# Reworking a helical minibinder against a Naegleria RRM protein

The starting design was a 73-residue minibinder that laid two helices against an RRM domain-containing protein from Naegleria.

Target: MQNNTSMMKQRLNEEKDKDPEFLKRTICVLELPFVVDEQQVGNFFKKCDGGVKRLEIIRSGALVFSAAFVEFNKQKGKKKAIELSEKVGQEYDVIILSSEDFLEDKIPTRKEASKSAGSKNTTGGPCKNQ

Starting design: SLEEIEEKLEDRIQDLRDEHARLVKAMFAEMDKVESEKKKEKIKKKYNKKMEKVWNKILKLNKELRKVRKALQ

Helix 1 covered the target's hydrophobic P33, F34 and V64 and formed a salt bridge with its D93. Helix 2 ran from the target's F34, V35 and V36 across to Y92, D93 and Q90.

All structures were predicted, and effects on binding were computed from them rather than measured. Each mutant was built on and compared with the template, the best design up to that point.

## R to K at position 17, M to K at 27, E to K at 52

The binder's R17 paired with the target's D93 but lay against its like-charged R110. M27 packed on the target's F34, and E52 grazed V35.

Predicted affinity fell sharply, and no reliable pose emerged. Putting a charge against F34 may have been costly, though the three lysines were not tested separately.

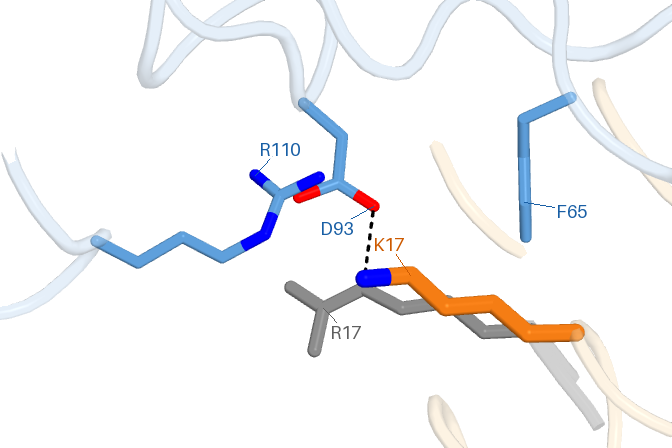
R to K at position 17, with the old side chain gray, the new one orange, and target residues F65, D93 and R110 blue. Throughout, dashed lines are the polar contacts of just the one model drawn; the discussion ignores those that don't recur across predictions.

## H to R at position 20, N to F at 48, E to M at 52

H20 rested on the target's P33 and F34 and hydrogen-bonded to the F34 backbone. The binder's N48 and E52 only brushed the target's V35.

This mutant was expected to reduce affinity, and its placement was uncertain. A long, charged arginine may have suited the hydrophobic patch less well than histidine.

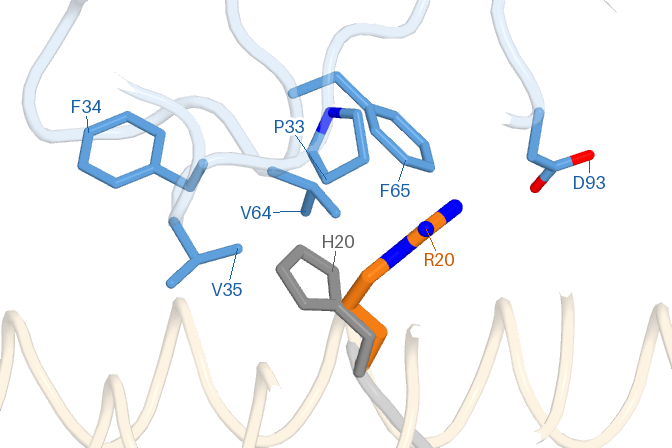
H to R at position 20, near the target's P33, F34 and V64.

## V to T at position 24, E to R at 52, W to F at 55

V24 touched the target's F34 and V64, and E52 skimmed V35. The binder's W55 lay across the target's P33, V36 and Y92.

Predicted affinity stayed about level. T24 kept valine's contacts, R52 hydrogen-bonded to the target's Q40 and V35 backbone, and F55 traded Y92 for V35. Elsewhere, the target's F34 lost its hydrogen bond from H20 and its packing with M51, so gains and losses perhaps cancelled.

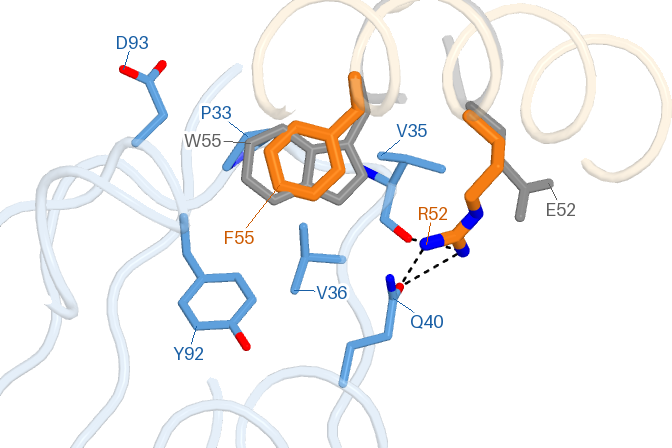
W to F at position 55 and E to R at 52, with the target's V35, Q40 and Y92.

## F to L at position 28, E to P at 52, I to Q at 58

F28 packed against the target's F34 and I58 against its D93, while E52 sat at the edge of V35.

Affinity was predicted to drop, with no dependable model of the complex. Proline probably disturbed helix 2, and leucine offered F34 no aromatic partner.

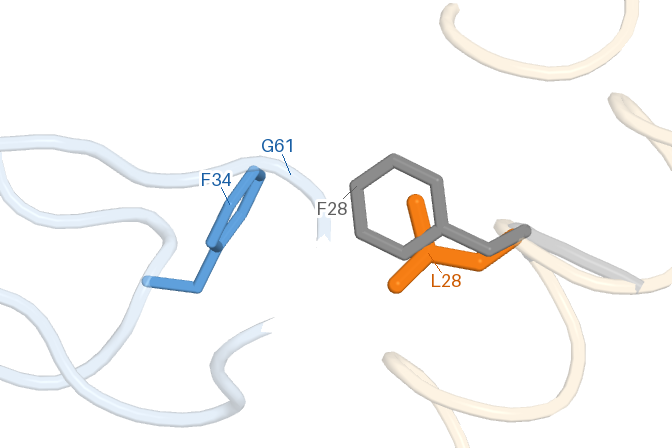
F to L at position 28, overlaid on the template's pose beside the target's F34 and G61.

## W to E at position 55, L to K at 59, R to K at 66

W55 and L59 both touched the target's Y92, with W55 also covering P33 and V36. The binder's R66 leaned on the target's Q90.

A large loss of affinity was predicted, and the binder could not be placed with confidence. Replacing two hydrophobic side chains with charged ones likely spoiled this face of the helix.

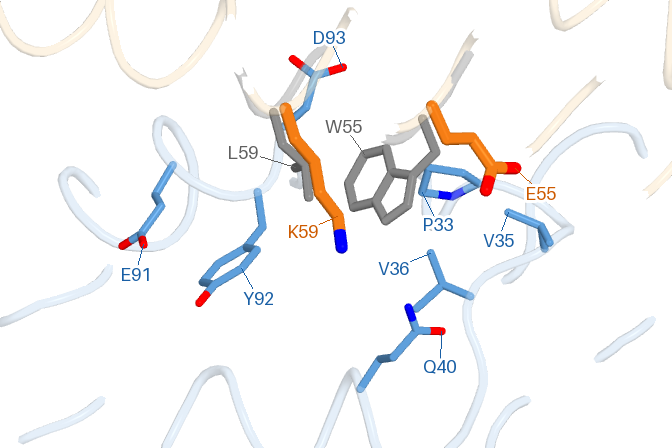
W to E at position 55 and L to K at 59, overlaid on the template's pose near the target's V36 and Y92.

## V to A at position 24, E to F at 52, I to A at 58

V24 contacted the target's F34 and V64, I58 met its D93, and E52 hardly reached its V35.

The substitutions were expected to reduce affinity and left the pose unresolved. The two alanines may have removed packing that a peripheral phenylalanine could not replace.

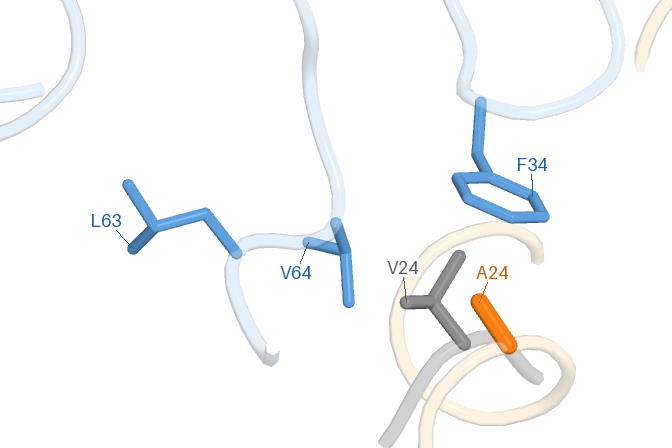
V to A at position 24, with the target's F34, L63 and V64.

## A to L at position 21, F to M at 28, W to F at 55

A21 sat against the target's V64, F28 against its F34, and W55 over its P33, V36 and Y92.

Predicted affinity plunged, and no convincing pose was found. F55 had already appeared in a mutant with little net change, so crowding at position 21 or losing the ring at 28 seemed likelier causes.

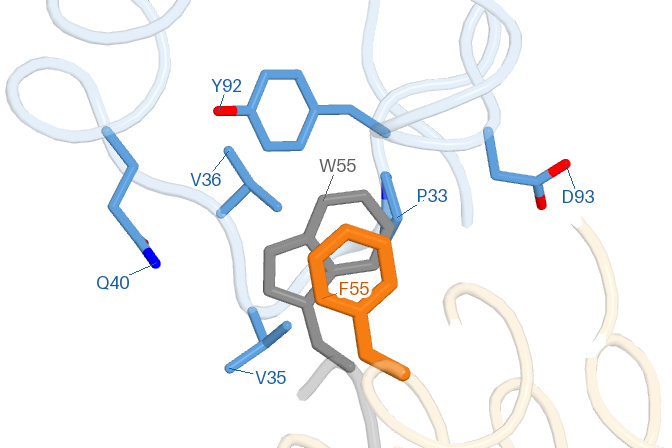
W to F at position 55, near the target's P33, V36 and Y92.

## H to L at position 20, N to L at 48, Q to N at 73

H20 packed on the target's P33 and F34 and bonded to the F34 backbone. N48 just reached the target's V35, and the binder's terminal Q73 had no stable contact.

Predicted affinity rose substantially, making this the new template. L48 packed on the target's F34 and V35, while L20 kept only P33 and N73 stayed free. The binder's R66 gained a salt bridge to the target's E86 and a hydrogen bond to Q90. Extra hydrophobic coverage by L48 was a plausible contributor, though it was not isolated.

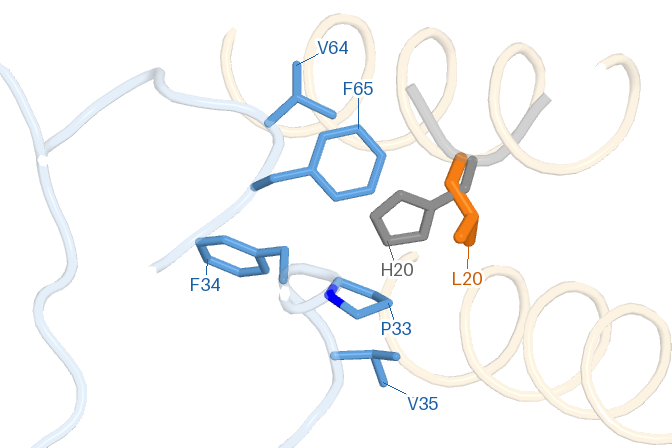
H to L at position 20, with the target's P33, F34 and V64.

## R to Y at position 17, R to L at 66, N to Q at 73

R17 still lay between the target's D93 and R110. R66 engaged the target's E86, K87 and Q90, while N73 had no steady partner.

This combination was expected to enhance affinity and became the template. In a shifted pose, Y17 packed on the target's F65 and K128 and hydrogen-bonded to D93. L66 retained Q90, and Q73 remained free. The binder's V24 and N62 picked up the target's A62 and E91 backbone, respectively, while L20, M51 and W55 lost some packing. Tyrosine may have helped by satisfying D93 without bringing positive charge near R110.

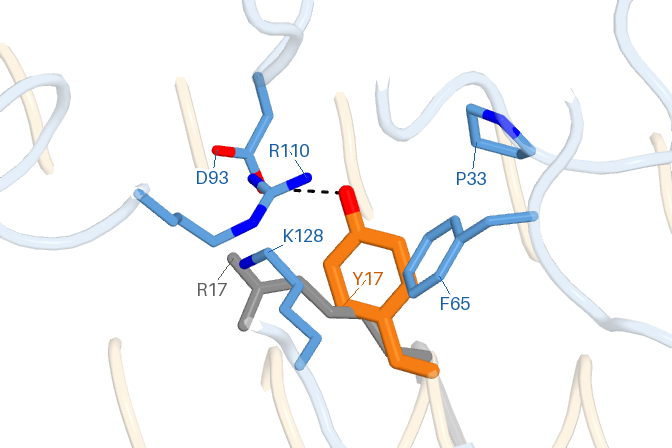
R to Y at position 17, with the target's F65, D93, R110 and K128.

## M to A at position 51, W to Y at 55, N to R at 62

M51 touched the target's V35, and W55 spanned its P33, V35 and V36. N62 hydrogen-bonded to the target's backbone at Q90 and E91.

Predicted affinity fell steeply. A51 and Y55 kept the old packing partners, Y55 bonded to the target's Y92 backbone, and R62 exchanged the E91 bond for a salt bridge to D93. The binder's V24 left the target's A62. These contacts did not explain so large a decline, though smaller side chains at 51 and 55 may have buried less surface.

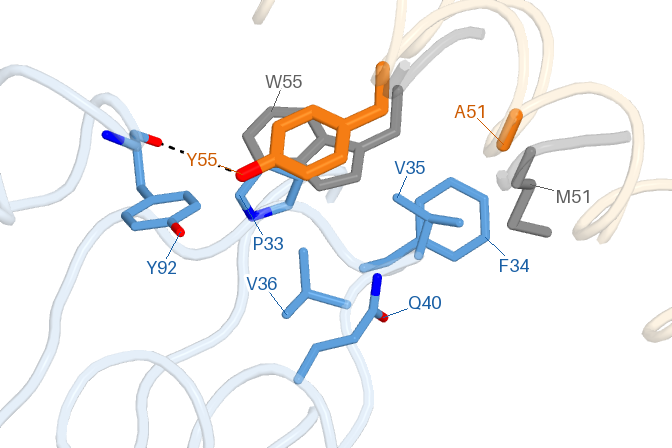
W to Y at position 55 and M to A at 51, with the target's V35, V36 and Y92.

## Y to H at position 17, F to T at 28, L to H at 66

Y17 engaged the target's F65, K128 and D93. F28 covered the target's F34, G61 and A62, and L66 touched its Q90.

The model predicted much weaker binding and gave no trustworthy pose. All three replacements were more polar, which probably eroded packing at several sites.

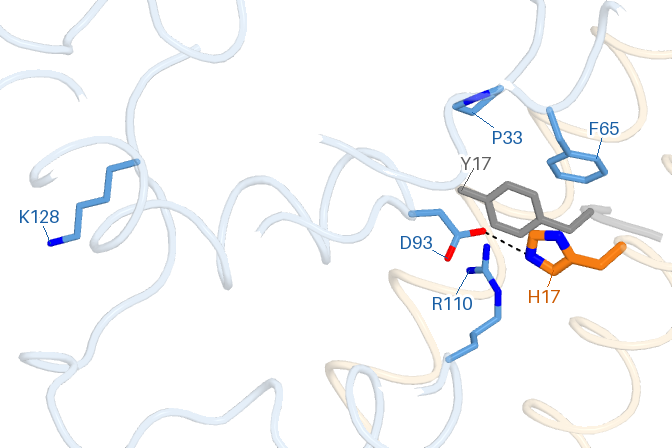
Y to H at position 17, near the target's F65, D93 and K128.

## L to H at position 20, K to F at 25, E to D at 52

L20 now only skimmed the target's P33 and V64, and E52 its V35. K25 had no persistent contact in this template.

Predicted affinity rose, and all three substitutions were carried forward. The pose shifted, with H20 packing on the target's P33, F34, V35 and V64 and recovering its F34 backbone bond. F25 covered V64, while D52 stayed peripheral. The binder's M51 regained the target's F34 and W55 bonded to Q40, although V24 lost A62. Both new rings plausibly helped, suggesting that L20 had not driven the earlier gain.

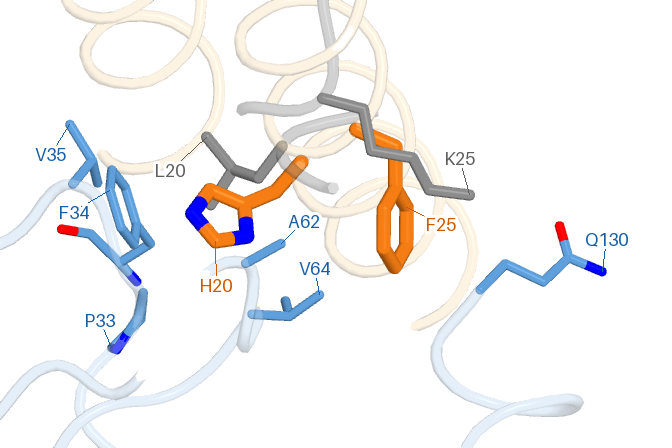
L to H at position 20 and K to F at 25, with the target's P33, F34 and V64.

## H to R at position 20, F to H at 25, L to Q at 65

H20 held the target's P33 to V35 stretch and shared V64 with F25. The binder's L65 made no lasting target contact.

Expected affinity dropped markedly, with the binding mode left uncertain. As in the earlier R20 mutant, charge on a hydrophobic patch was a possible cause, here joined by a more polar ring beside V64.

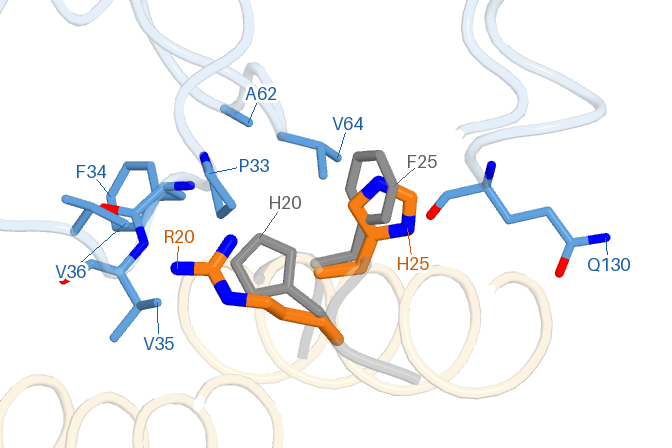
H to R at position 20 and F to H at 25, overlaid on the template's pose near the target's F34 and V64.

## Q to F at position 14, F to L at 28, W to E at 55

Q14 brushed the target's S119, K120 and N121, and F28 lay on its F34, G61 and A62. W55 covered the target's P33, V35 and V36 and bonded to Q40.

The mutant was expected to reduce affinity greatly, and no credible pose appeared. Removing aromatic packing from both helices probably outweighed anything F14 could offer.

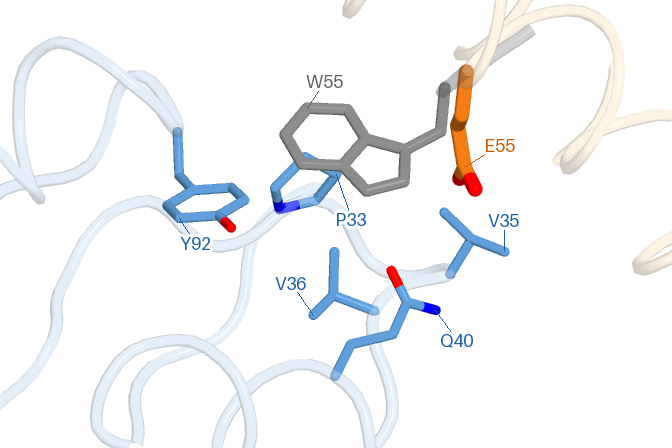
W to E at position 55, overlaid on the template's pose with the target's P33, V35, V36 and Q40.

## I to S at position 13, R to S at 22, R to N at 69

Neither I13 nor R22 touched the target consistently. R69 packed on the target's S116 and hydrogen-bonded to its backbone.

Predicted affinity fell a long way. The pose moved, and none of the new residues held a target contact. The binder's N62 lost its bond to the target's Q90, while W55 regained Y92. Losing S116 may have mattered, but the serines could also have destabilized helix 1.

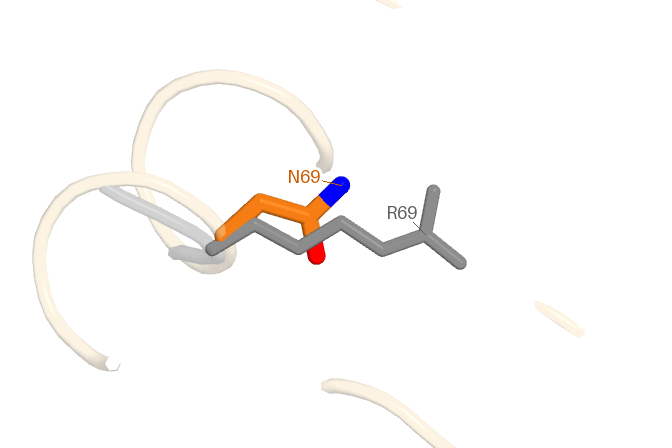
R to N at position 69, with the old binder laid onto the new pose and no target residue near enough to draw.

## Y to A at position 17, H to L at 20, W to E at 55

Y17 packed on the target's F65 and K120 and bonded to D93. H20 and W55 both covered the target's P33 and V35, bonding to the F34 backbone and Q40, respectively.

A severe decline in affinity was predicted, without a settled pose. Each substitution removed a ring that both packed and hydrogen-bonded, the likely source of the loss.

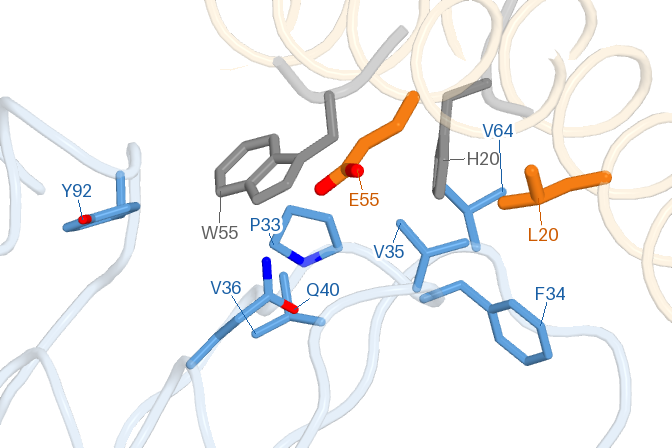
W to E at position 55 and H to L at 20, with the target's P33, F34, V35 and Q40.

## Y to I at position 17, M to W at 51, L to V at 59

Y17 met the target's F65, K120 and D93. M51 lay on the target's F34 and V35, and L59 on its Y92.

Predicted affinity was far lower, and the pose was unreliable. Isoleucine could not hydrogen-bond to D93, tryptophan may have crowded F34, and valine may have fallen short of Y92.

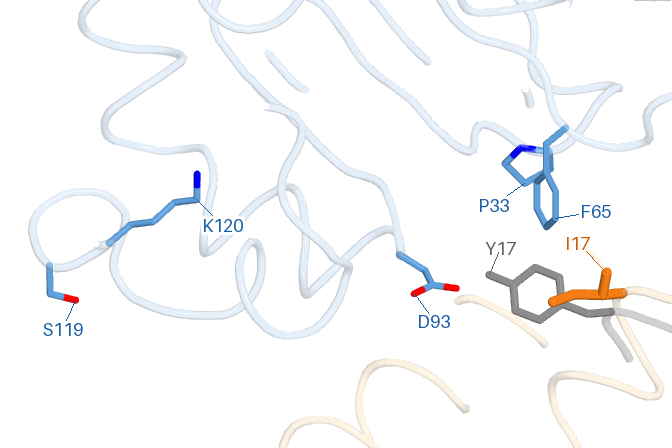
Y to I at position 17, near the target's F65, D93 and K120.

## The final design and what the target wants

The best design was the mutant that restored H20 and introduced F25 and D52. It also differed from the start by Y17, L48 and L66. Its interface was confidently modelled, and its predicted affinity was far above the starting design's.

Final design: SLEEIEEKLEDRIQDLYDEHARLVFAMFAEMDKVESEKKKEKIKKKYLKKMDKVWNKILKLNKELLKVRKALQ

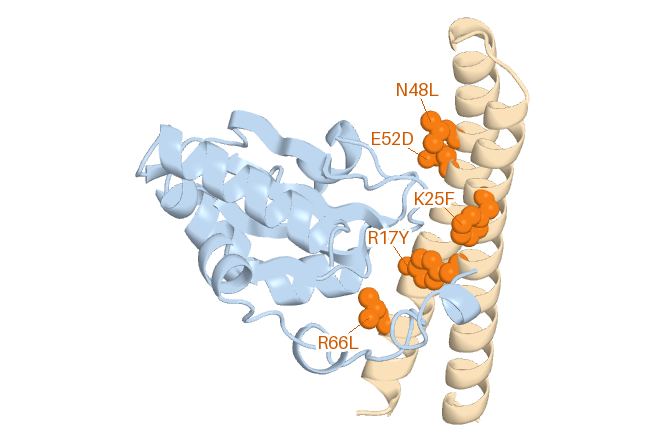
The final complex, with the target pale blue, the binder pale orange, and side chains changed from the start as orange spheres.

Because substitutions always came in threes, preferences at single positions remain inferences. The predictions favored broad hydrophobic cover of the target's P33 to V36 loop and V64. Helix 1 supplied small A21 and V24, flexible M27, and aromatic F25 and F28. Helix 2 added L48, M51 and W55, with phenylalanine tolerated at 55 in one setting. Further along, L59 and L66 packed on the target's Y92 and Q90.

They also favored well-placed hydrogen bonds: Y17 to the target's D93, W55 to Q40, and H20, N62 and R69 to its backbone at F34, Q90 and E91, and S116, respectively. The modelled results argued against charges on the hydrophobic face, especially at 20, 27, 55 and 59, against proline within a helix, and against giving up the rings at 17 and 28.